The surface of toxin RelG that this binder covers spans helices, strands and the loops between them, with an exposed phenylalanine near a charged patch of arginines and glutamate. The binder is a helical minibinder of 79 residues.

Target sequence: MGLEHYKVKSLKSVVERDLPNLPKTIRLRIQKAIKERLTIDPINFGEPLHHNLRRLRVGEYRIIYRVNQLEQIVTITEIGHRCDIYKK

Starting binder sequence: MKSLKEILEEFFKKAKTEDEREDVRTVKRILRKGSIETFKRLYEIVRKDPFYKPFWKRQLERAWNRIKENPGEFKKFQQ

In silico complex, binder last:
Amino acid sequence: MGLEHYKVKSLKSVVERDLPNLPKTIRLRIQKAIKERLTIDPINFGEPLHHNLRRLRVGEYRIIYRVNQLEQIVTITEIGHRCDIYKK
Amino acid sequence: MKSLKEILEEFFKKAKTEDEREDVRTVKRILRKGSIETFKRLYEIVRKDPFYKPFWKRQLERAWNRIKENPGEFKKFQQ
């Protein structure tokens, strides 16, 4: 029984737009949060949202993701500042 | 000596901001549906993160020490 149960994937927009646009220190903190929280227990570390989405708070930033528990996959769909994410 | 429940209730009552209330909801989810290992991971993350308030760090440390000493107290939350 290992600690990391989930494989984490990110949408192309996250890899190519969201992550590079973050300040470097924030990007590192977010990547650490993904590794330490979402690979371990993405259901319990994150806040449930609508439409099977969940949110992880990292300072002023938010990681939006969904969980496929059967496949044990987390898909990160958006990363951004709380002000930008809530504009939808 | 305060029980795990008493330690946690002290910091649940002190949550005032939306971020603090979300943190309380996270702890409650871990207690109800998570595991001792998930709680340990939460404590380790919070302890090292300079953005968490000292009170939060202290209360999670106290709670973790109680869980190490008596894991049965954690399991009582998972009825």
């Amino acid at each position: 029984m290992g600690l990391e149960h989930y494989k984490v994937k990110s949408l192309k927009s996250v890899v190519e737009r969201d992550l590079p646009n973050l300040p470097k220190t924030i990007r590192l903190r977010i990547q650490k949060a993904i590794k330490e929280r979402l690979t371990i227990d993405p259901i319990n570390f994150g806040e449930p949202l609508h439409h099977n989405l969940r949110r992880l708070r990292v300072g002023e930033y938010r990681i939006i993701y969904r969980v496929n528990q059967l496949e044990q996959i987390v898909t990160i769909t958006e990363i951004g500042h709380r002000c930008d994410i809530y504009k939808k | 000596m305060k029980s795990l429940k008493e330690i946690l209730e002290e910091f649940f009552k002190k949550a005032k901001t939306e971020d603090e209330r979300e943190d309380v909801r996270t702890v409650k989810r871990i207690l109800r549906k998570g595991s001792i290992e998930t709680f340990k991971r939460l404590y380790e993350i919070v302890r090292k993160d300079p953005f968490y308030k000292p009170f939060w760090k202290r209360q999670l440390e106290r709670a973790w020490n109680r869980i190490k000493e008596n894991p049965g107290e954690f399991k009582k939350f998972q009825q």

All structures and changes in binding described here are computed, and none is confirmed by measurement. Every edit is to the binder, and each mutant is compared with the parent sequence, the best design up to that point.

Binder D19 forms salt bridges with target R57 and R62, binder T38 hydrogen-bonds to target D41, and binder I45 rests against target E36, R37 and F45. Do D19K, T38E and I45G together strengthen, weaken or preserve binding?

Result: They weaken it greatly, by this estimate, and no reliable bound arrangement emerges. Lysine facing arginines, glutamate facing aspartate and a glycine inside a helix could each contribute.

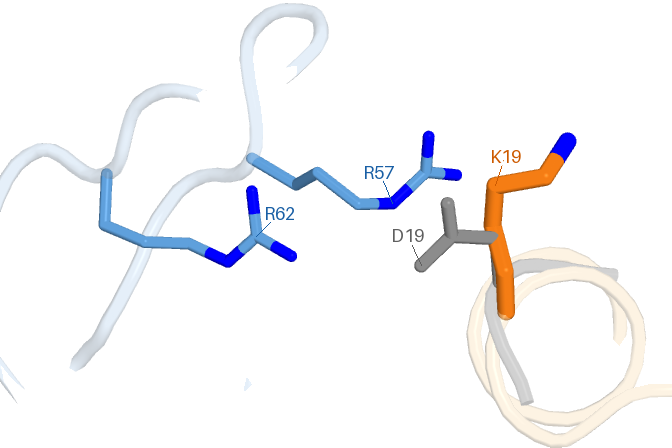
D19K is laid onto the parent's pose near target R57 and R62, with the old side chain gray, the new one orange and target residues blue. In every panel, a dashed line is a polar contact in that particular model; the text counts only contacts that most of the models share.

Binder L42 and I45 both touch target F45, while binder F51 lies against target R29. What do L42N, I45E and F51R do to the strength of the complex?

Result: They are predicted to weaken it sharply. Binder N42 only grazes target F45, binder E45 sits near the like-charged target E36, and binder R51 moves to target G59. Binder T26 and R41 also lose target F45, suggesting that polar replacements undo the cover around this ring.

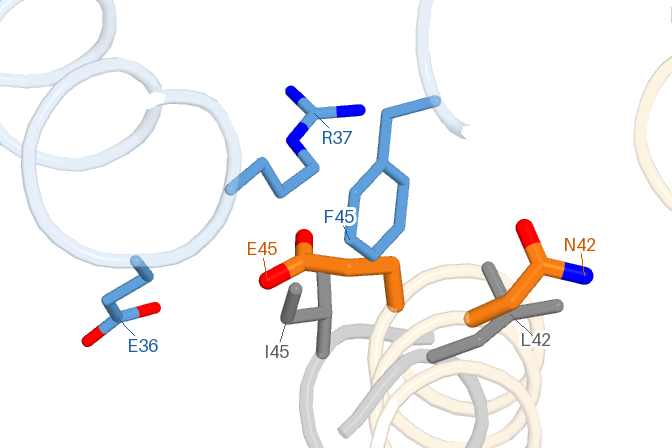
I45E and L42N are shown with target E36, R37 and F45.

Binder Q59 and L60, in helix 4, make no lasting target contact. Where does the mutant with Q59E and L60V land relative to the parent sequence?

Result: On par, as modelled, and it is not kept. The new side chains also stay off the target, which probably explains the indifference.

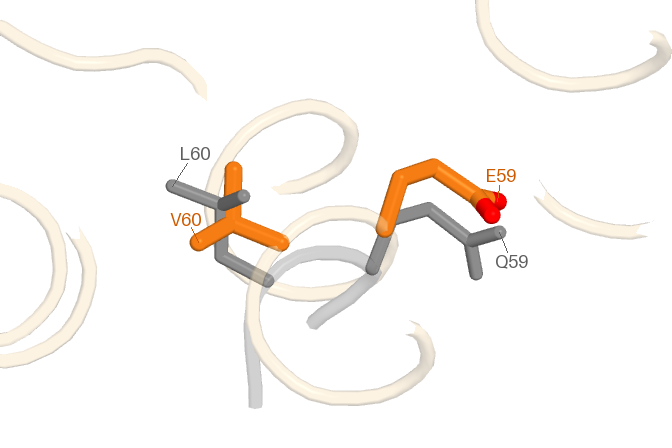
Q59E and L60V are shown, with no target residue close enough to draw.

Binder E22 pairs with target R55 and R57, and binder D49 with target R29. Do E22D and D49Q impair binding?

Result: Yes, predicted binding is badly impaired, and the binder cannot be placed with confidence. Aspartate may be too short to reach the arginines, while glutamine lacks the charge for a salt bridge.

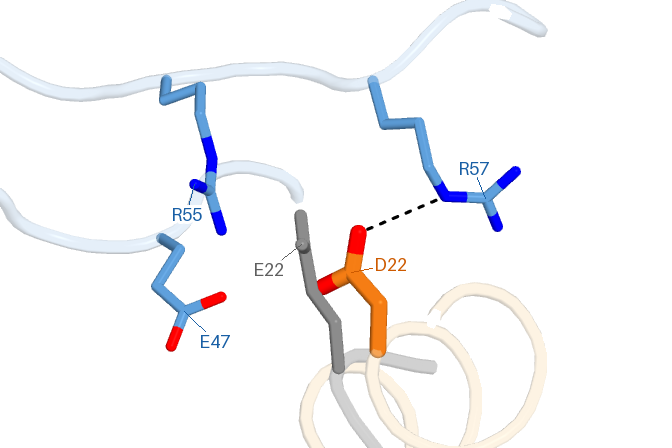
E22D is shown with target E47, R55 and R57.

Binder L31 has no steady partner on the target, binder T38 meets target D41 and F45, and binder R41 leans on the same ring. How do L31I, T38E and R41K change affinity?

Result: They probably lower it greatly, according to a prediction that settles on no clear complex. Repulsion between binder E38 and target D41 is plausible, though that edit is not isolated.

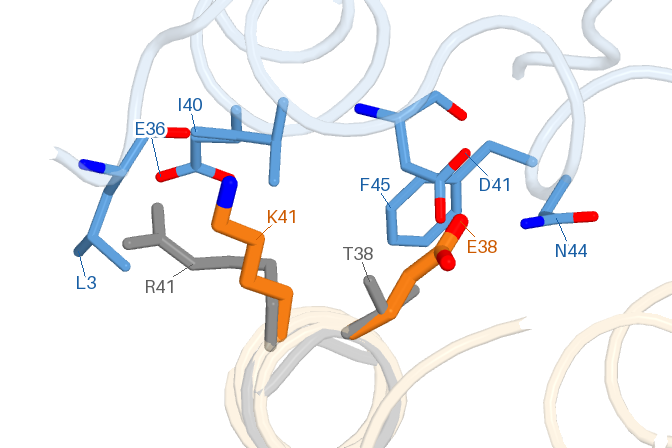
T38E and R41K are laid onto the parent's pose beside target L3, E36, I40, D41, N44 and F45.

Binder D19 pairs with target R57 and R62, and binder R41 covers target F45. What is the best estimate for D19K with R41K: stronger, weaker or preserved binding?

Result: Weaker, by this estimate. Binder K19 still touches target R57, but the salt bridges from binder positions 19 and 23 are gone. Binder K41 meets target E36, I40 and F45. The loss is milder than when either edit came with T38E, so the other edits in those mutants probably added harm.

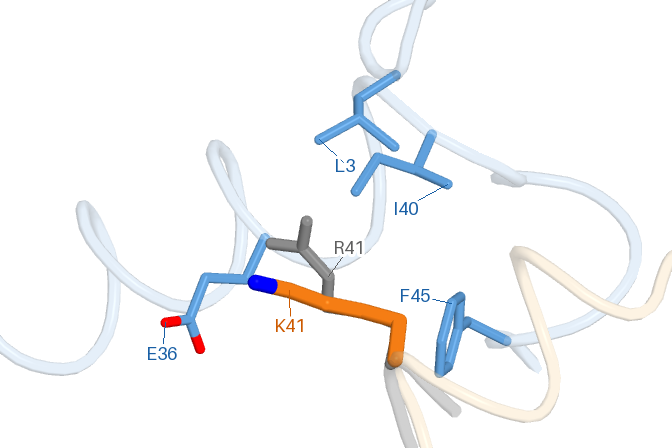
R41K is shown with target L3, E36, I40 and F45.

Binder F11 in helix 1 and K28 in helix 2 lack steady target contacts, and binder loop residue Y52 just brushes target R37. What do F11L, K28R and Y52W do to the strength of the complex?

Result: They strengthen it in the prediction, and all three join the parent sequence. None of the new residues holds the target steadily, so contacts do not explain the gain.

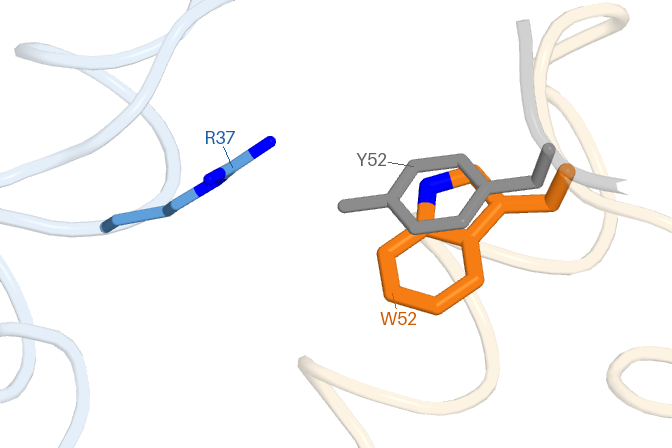
Y52W is shown with target R37.

Binder D19 holds target R57, binder T38 meets target D41 and F45, and binder I36 in helix 3 has no regular target contact. Where does the mutant with D19E, I36P and T38E land relative to the parent sequence?

Result: Far below it, as computed, with no dependable pose. Proline may distort the helix, and binder E38 would again face an acidic target residue.

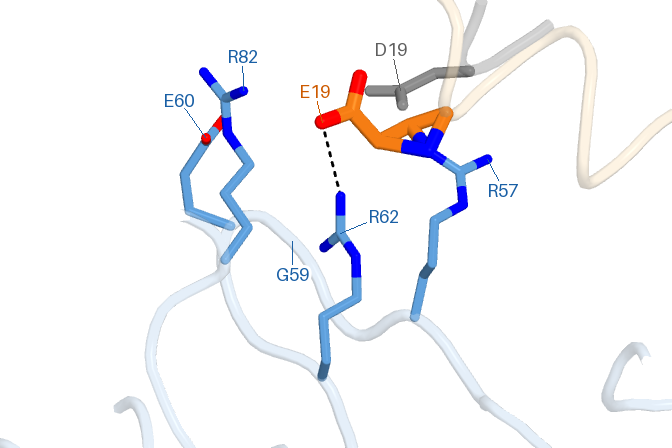
D19E is shown with target R57, G59, E60, R62 and R82.

Binder R29 hydrogen-bonds to the backbone of target N44 and G46 and pairs with target E47. Binder E37 skims target L3 and H5, and binder F51 touches target R29. Do R29E, E37Q and F51I impair binding?

Result: Yes, severely in the model, which leaves the binder's position uncertain. A likely cause is that glutamate cannot donate arginine's hydrogen bonds and would repel target E47.

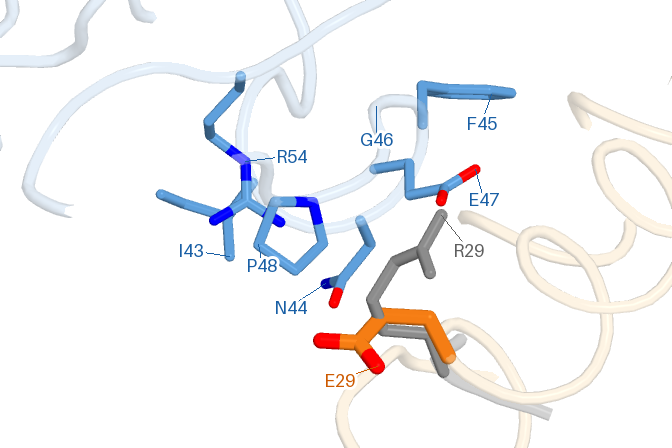
R29E is shown with target I43, N44, F45, G46, E47, P48 and R54.

Along helix 2, binder R25 and R29 pair with target E47, and binder T26 touches target F45. How do R25K, T26S and R29Y change affinity?

Result: They are expected to lower it greatly, and no convincing complex forms. Tyrosine probably cannot replace arginine's charge and backbone bonds, and serine lacks a methyl group that may help cover the ring.

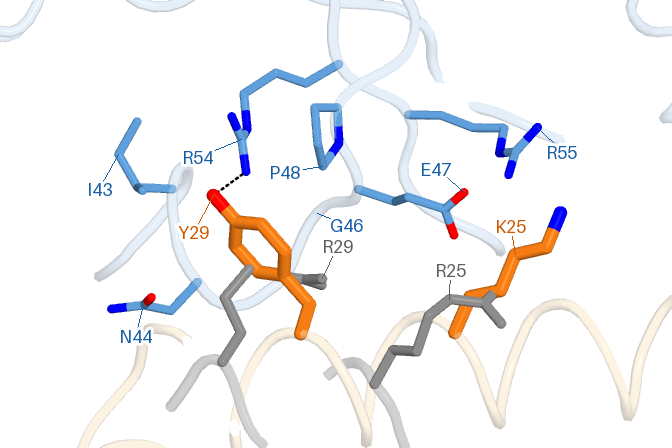
R29Y and R25K are shown with target I43, N44, G46, E47, P48, R54 and R55.

Neither binder W52 nor W56 keeps in contact with the target. Do W52Y and W56Q strengthen, weaken or preserve binding?

Result: They preserve it, by this estimate, and the parent sequence stays as it is. Binder Y52 lightly touches target R37 and R57, and binder D49 regains its salt bridge to target R29, apparently to little net effect.

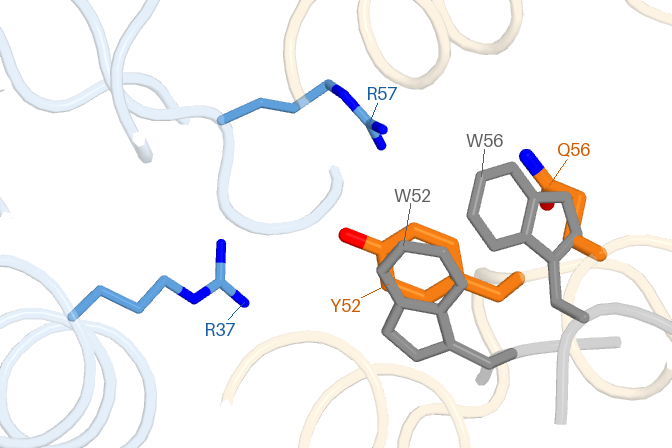
W52Y and W56Q are shown with target R37 and R57.

Binder W56 and Q59 sit in helix 4 without steady target partners. What do W56Q and Q59E do to the strength of the complex?

Result: They are predicted to strengthen it, and both are carried forward. Neither new residue engages the target, but binder I30 now rests on target N44 and F45, while binder D19 loses a backbone hydrogen bond with target R57. Each edit appeared earlier in a neutral mutant, so the benefit may be indirect and depend on the combination.

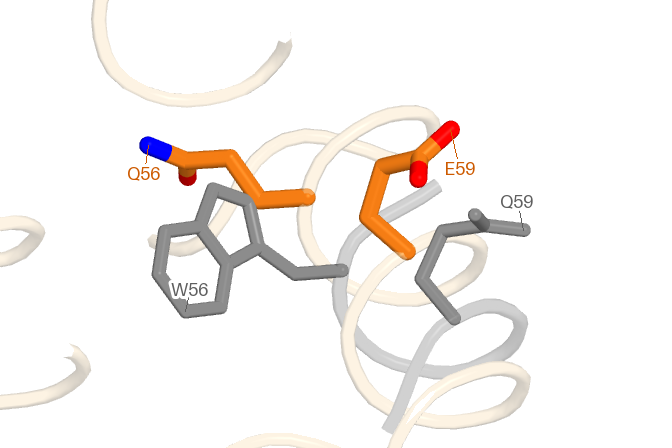
W56Q and Q59E are shown, with no target residue near enough to draw.

Binder R29 engages target N44, G46 and E47, and binder L42 touches target F45. Where does the mutant with R29S and L42V land relative to the parent sequence?

Result: Far below it in the prediction, with no trustworthy placement. Both replacements are shorter and probably fail to reach the old partners.

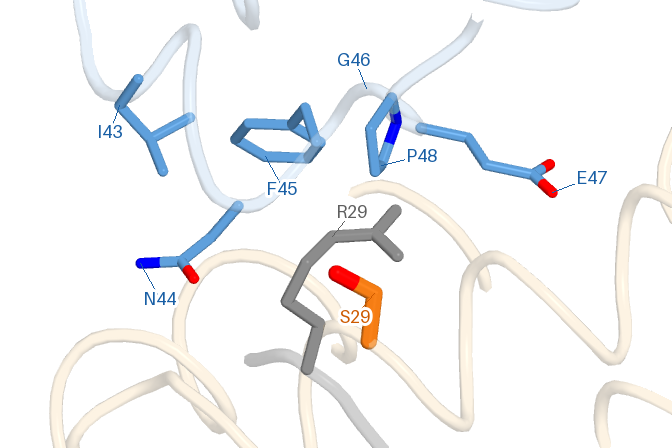
R29S is shown with target I43, N44, F45, G46, E47 and P48.

Binder R25 pairs with target E47, while binder R41 and L42 lie against target F45. Do R25K, R41K and L42W impair binding?

Result: Yes, computed binding falls steeply. Binder K25 hardly reaches target E47, and binder K41 leaves the ring for target E36 and I40. Binder W42 touches target R37 and F45, but its bulk apparently does not make up for those losses.

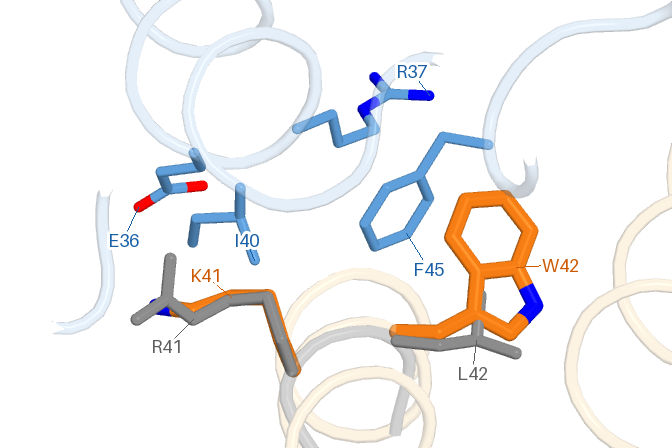
R41K and L42W are shown with target E36, R37, I40 and F45.

Binder R41 and L42 cover target F45, and binder F51 rests on target R29. How do R41Q, L42I and F51L change affinity?

Result: They probably lower it, as modelled. Binder Q41 and I42 keep the ring contact, and the glutamine bonds to the backbone of target E36. However, binder L51 loses target R29 and binder R29 no longer nestles against target N44, which may account for the decline.

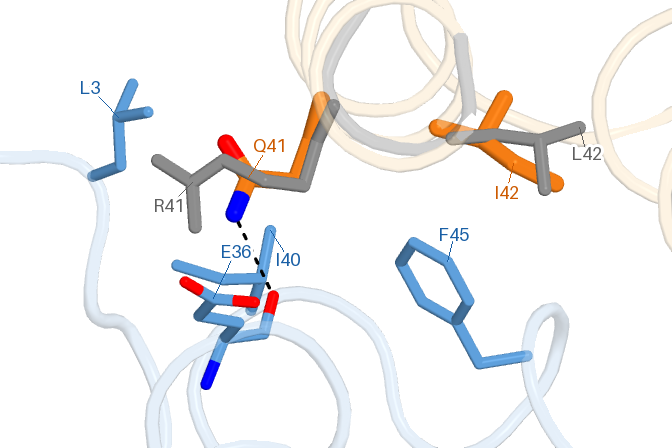
R41Q and L42I are shown with target L3, E36, I40 and F45.

Binder I30, R41 and L42 all touch target F45, and the isoleucine also meets target N44. Would I30V, R41K and L42I strengthen, weaken or preserve binding?

Result: They weaken it greatly, by this estimate, leaving no well-defined complex. Each edit is conservative, which suggests that side-chain shape matters around this ring.

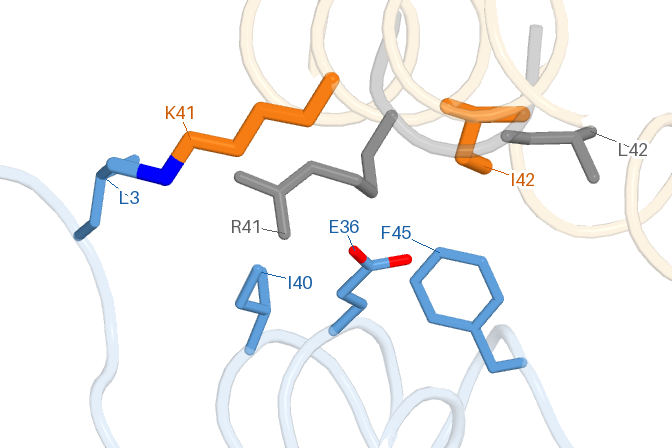
R41K and L42I are shown with target L3, E36, I40 and F45.

Binder T26 and I30 approach target F45 from helix 2, and binder R41 from helix 3. What do T26I, I30S and R41Y do to the strength of the complex?

Result: They weaken the modelled complex considerably. Binder I26 and Y41 keep the ring, and the tyrosine adds target L3, E36 and I40. Yet binder S30 only grazes target N44, and binder T38 loses target D41 and F45, losses that seem to outweigh the additions.

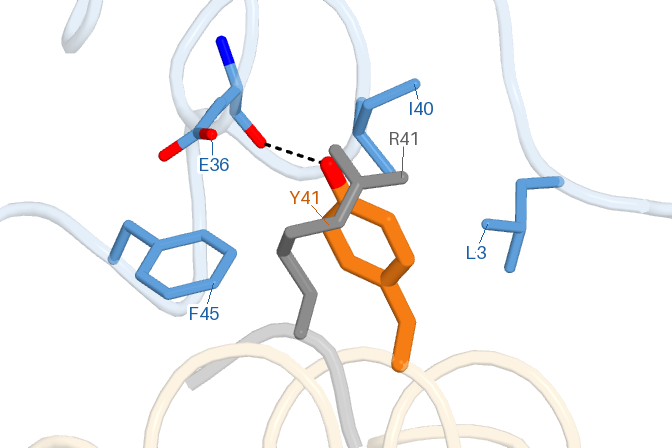
R41Y is shown with target L3, E36, I40 and F45.

Binder E22 forms a salt bridge with target R55, and binder R41 leans on target F45. Where does the mutant with E22Q and R41Y land relative to the parent sequence?

Result: Far below it, by prediction. Binder Q22 makes only faint contact with target E47, R55 and R57, and binder Y41 rests on target L3 alone. Losing both the charge pair and the ring contact is the likely cost.

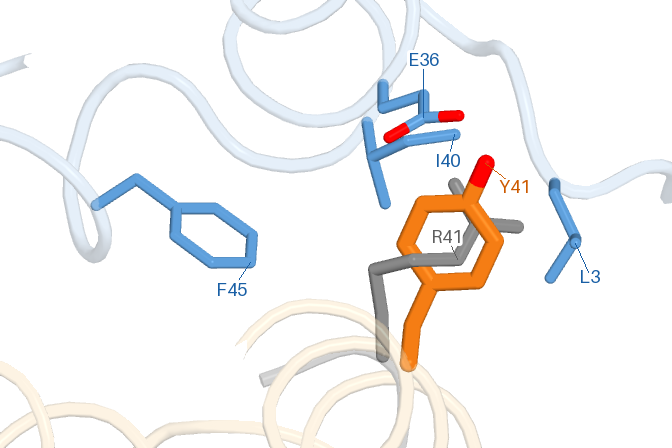
R41Y is shown in this mutant beside target L3, E36, I40 and F45.

Binder D19 pairs with target R57 and R62, and binder K33 skims target N44. Do D19E and K33E impair binding?

Result: Yes, predicted binding is heavily impaired. Binder E19 touches target R57 and gains a backbone hydrogen bond but has no salt bridges. Binder E33 still skims target N44, and binder F51 loses target R29. The longer acid may fit the arginines poorly, although the charge reversal of K33E could also matter.

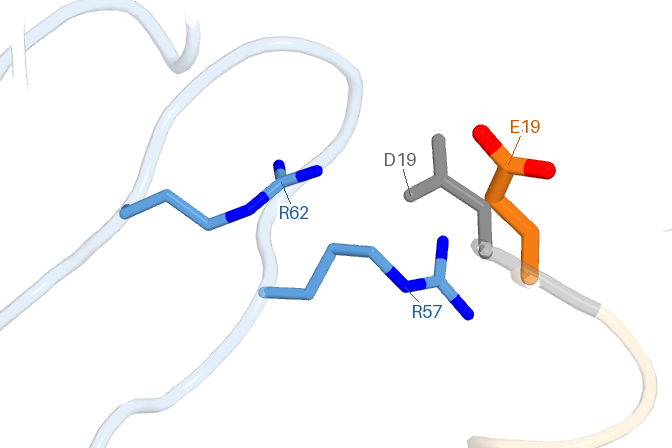
D19E is shown with target R57 and R62.

The best design overall carries F11L, K28R, Y52W, W56Q and Q59E, and is predicted to bind far better than the start, with a confidently modelled interface.

Final binder sequence: MKSLKEILEELFKKAKTEDEREDVRTVRRILRKGSIETFKRLYEIVRKDPFWKPFQKRELERAWNRIKENPGEFKKFQQ

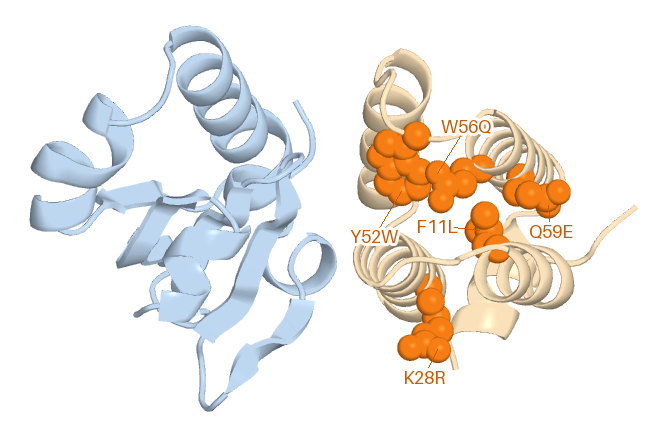
The whole final complex is shown with the target pale blue, the binder pale orange and the side chains that differ from the start as orange spheres.

What does RelG want from a binder? The predictions favor matched charges along binder helix 2: D19, E22 and D23 facing target R55, R57 and R62, and binder arginines at 25 and 29 facing target E47, with the latter also bonding to the target backbone. Around target F45 they favor a close-fitting cover of binder T26, I30, T38, R41 and L42, with the small, neutral T38 hydrogen-bonding to target D41. Hydrophobic binder I45 and F51 lie along target R37 and R29, respectively.

Because edits came in groups, these preferences are inferences. The predictions argue against reversing or removing the paired charges, changing the length of those acids, placing an acid at binder position 38, reshaping the ring's cover, or putting glycine or proline in helix 3. They favor keeping that interface and varying positions outside steady contact with the target, where all the computed gains arise.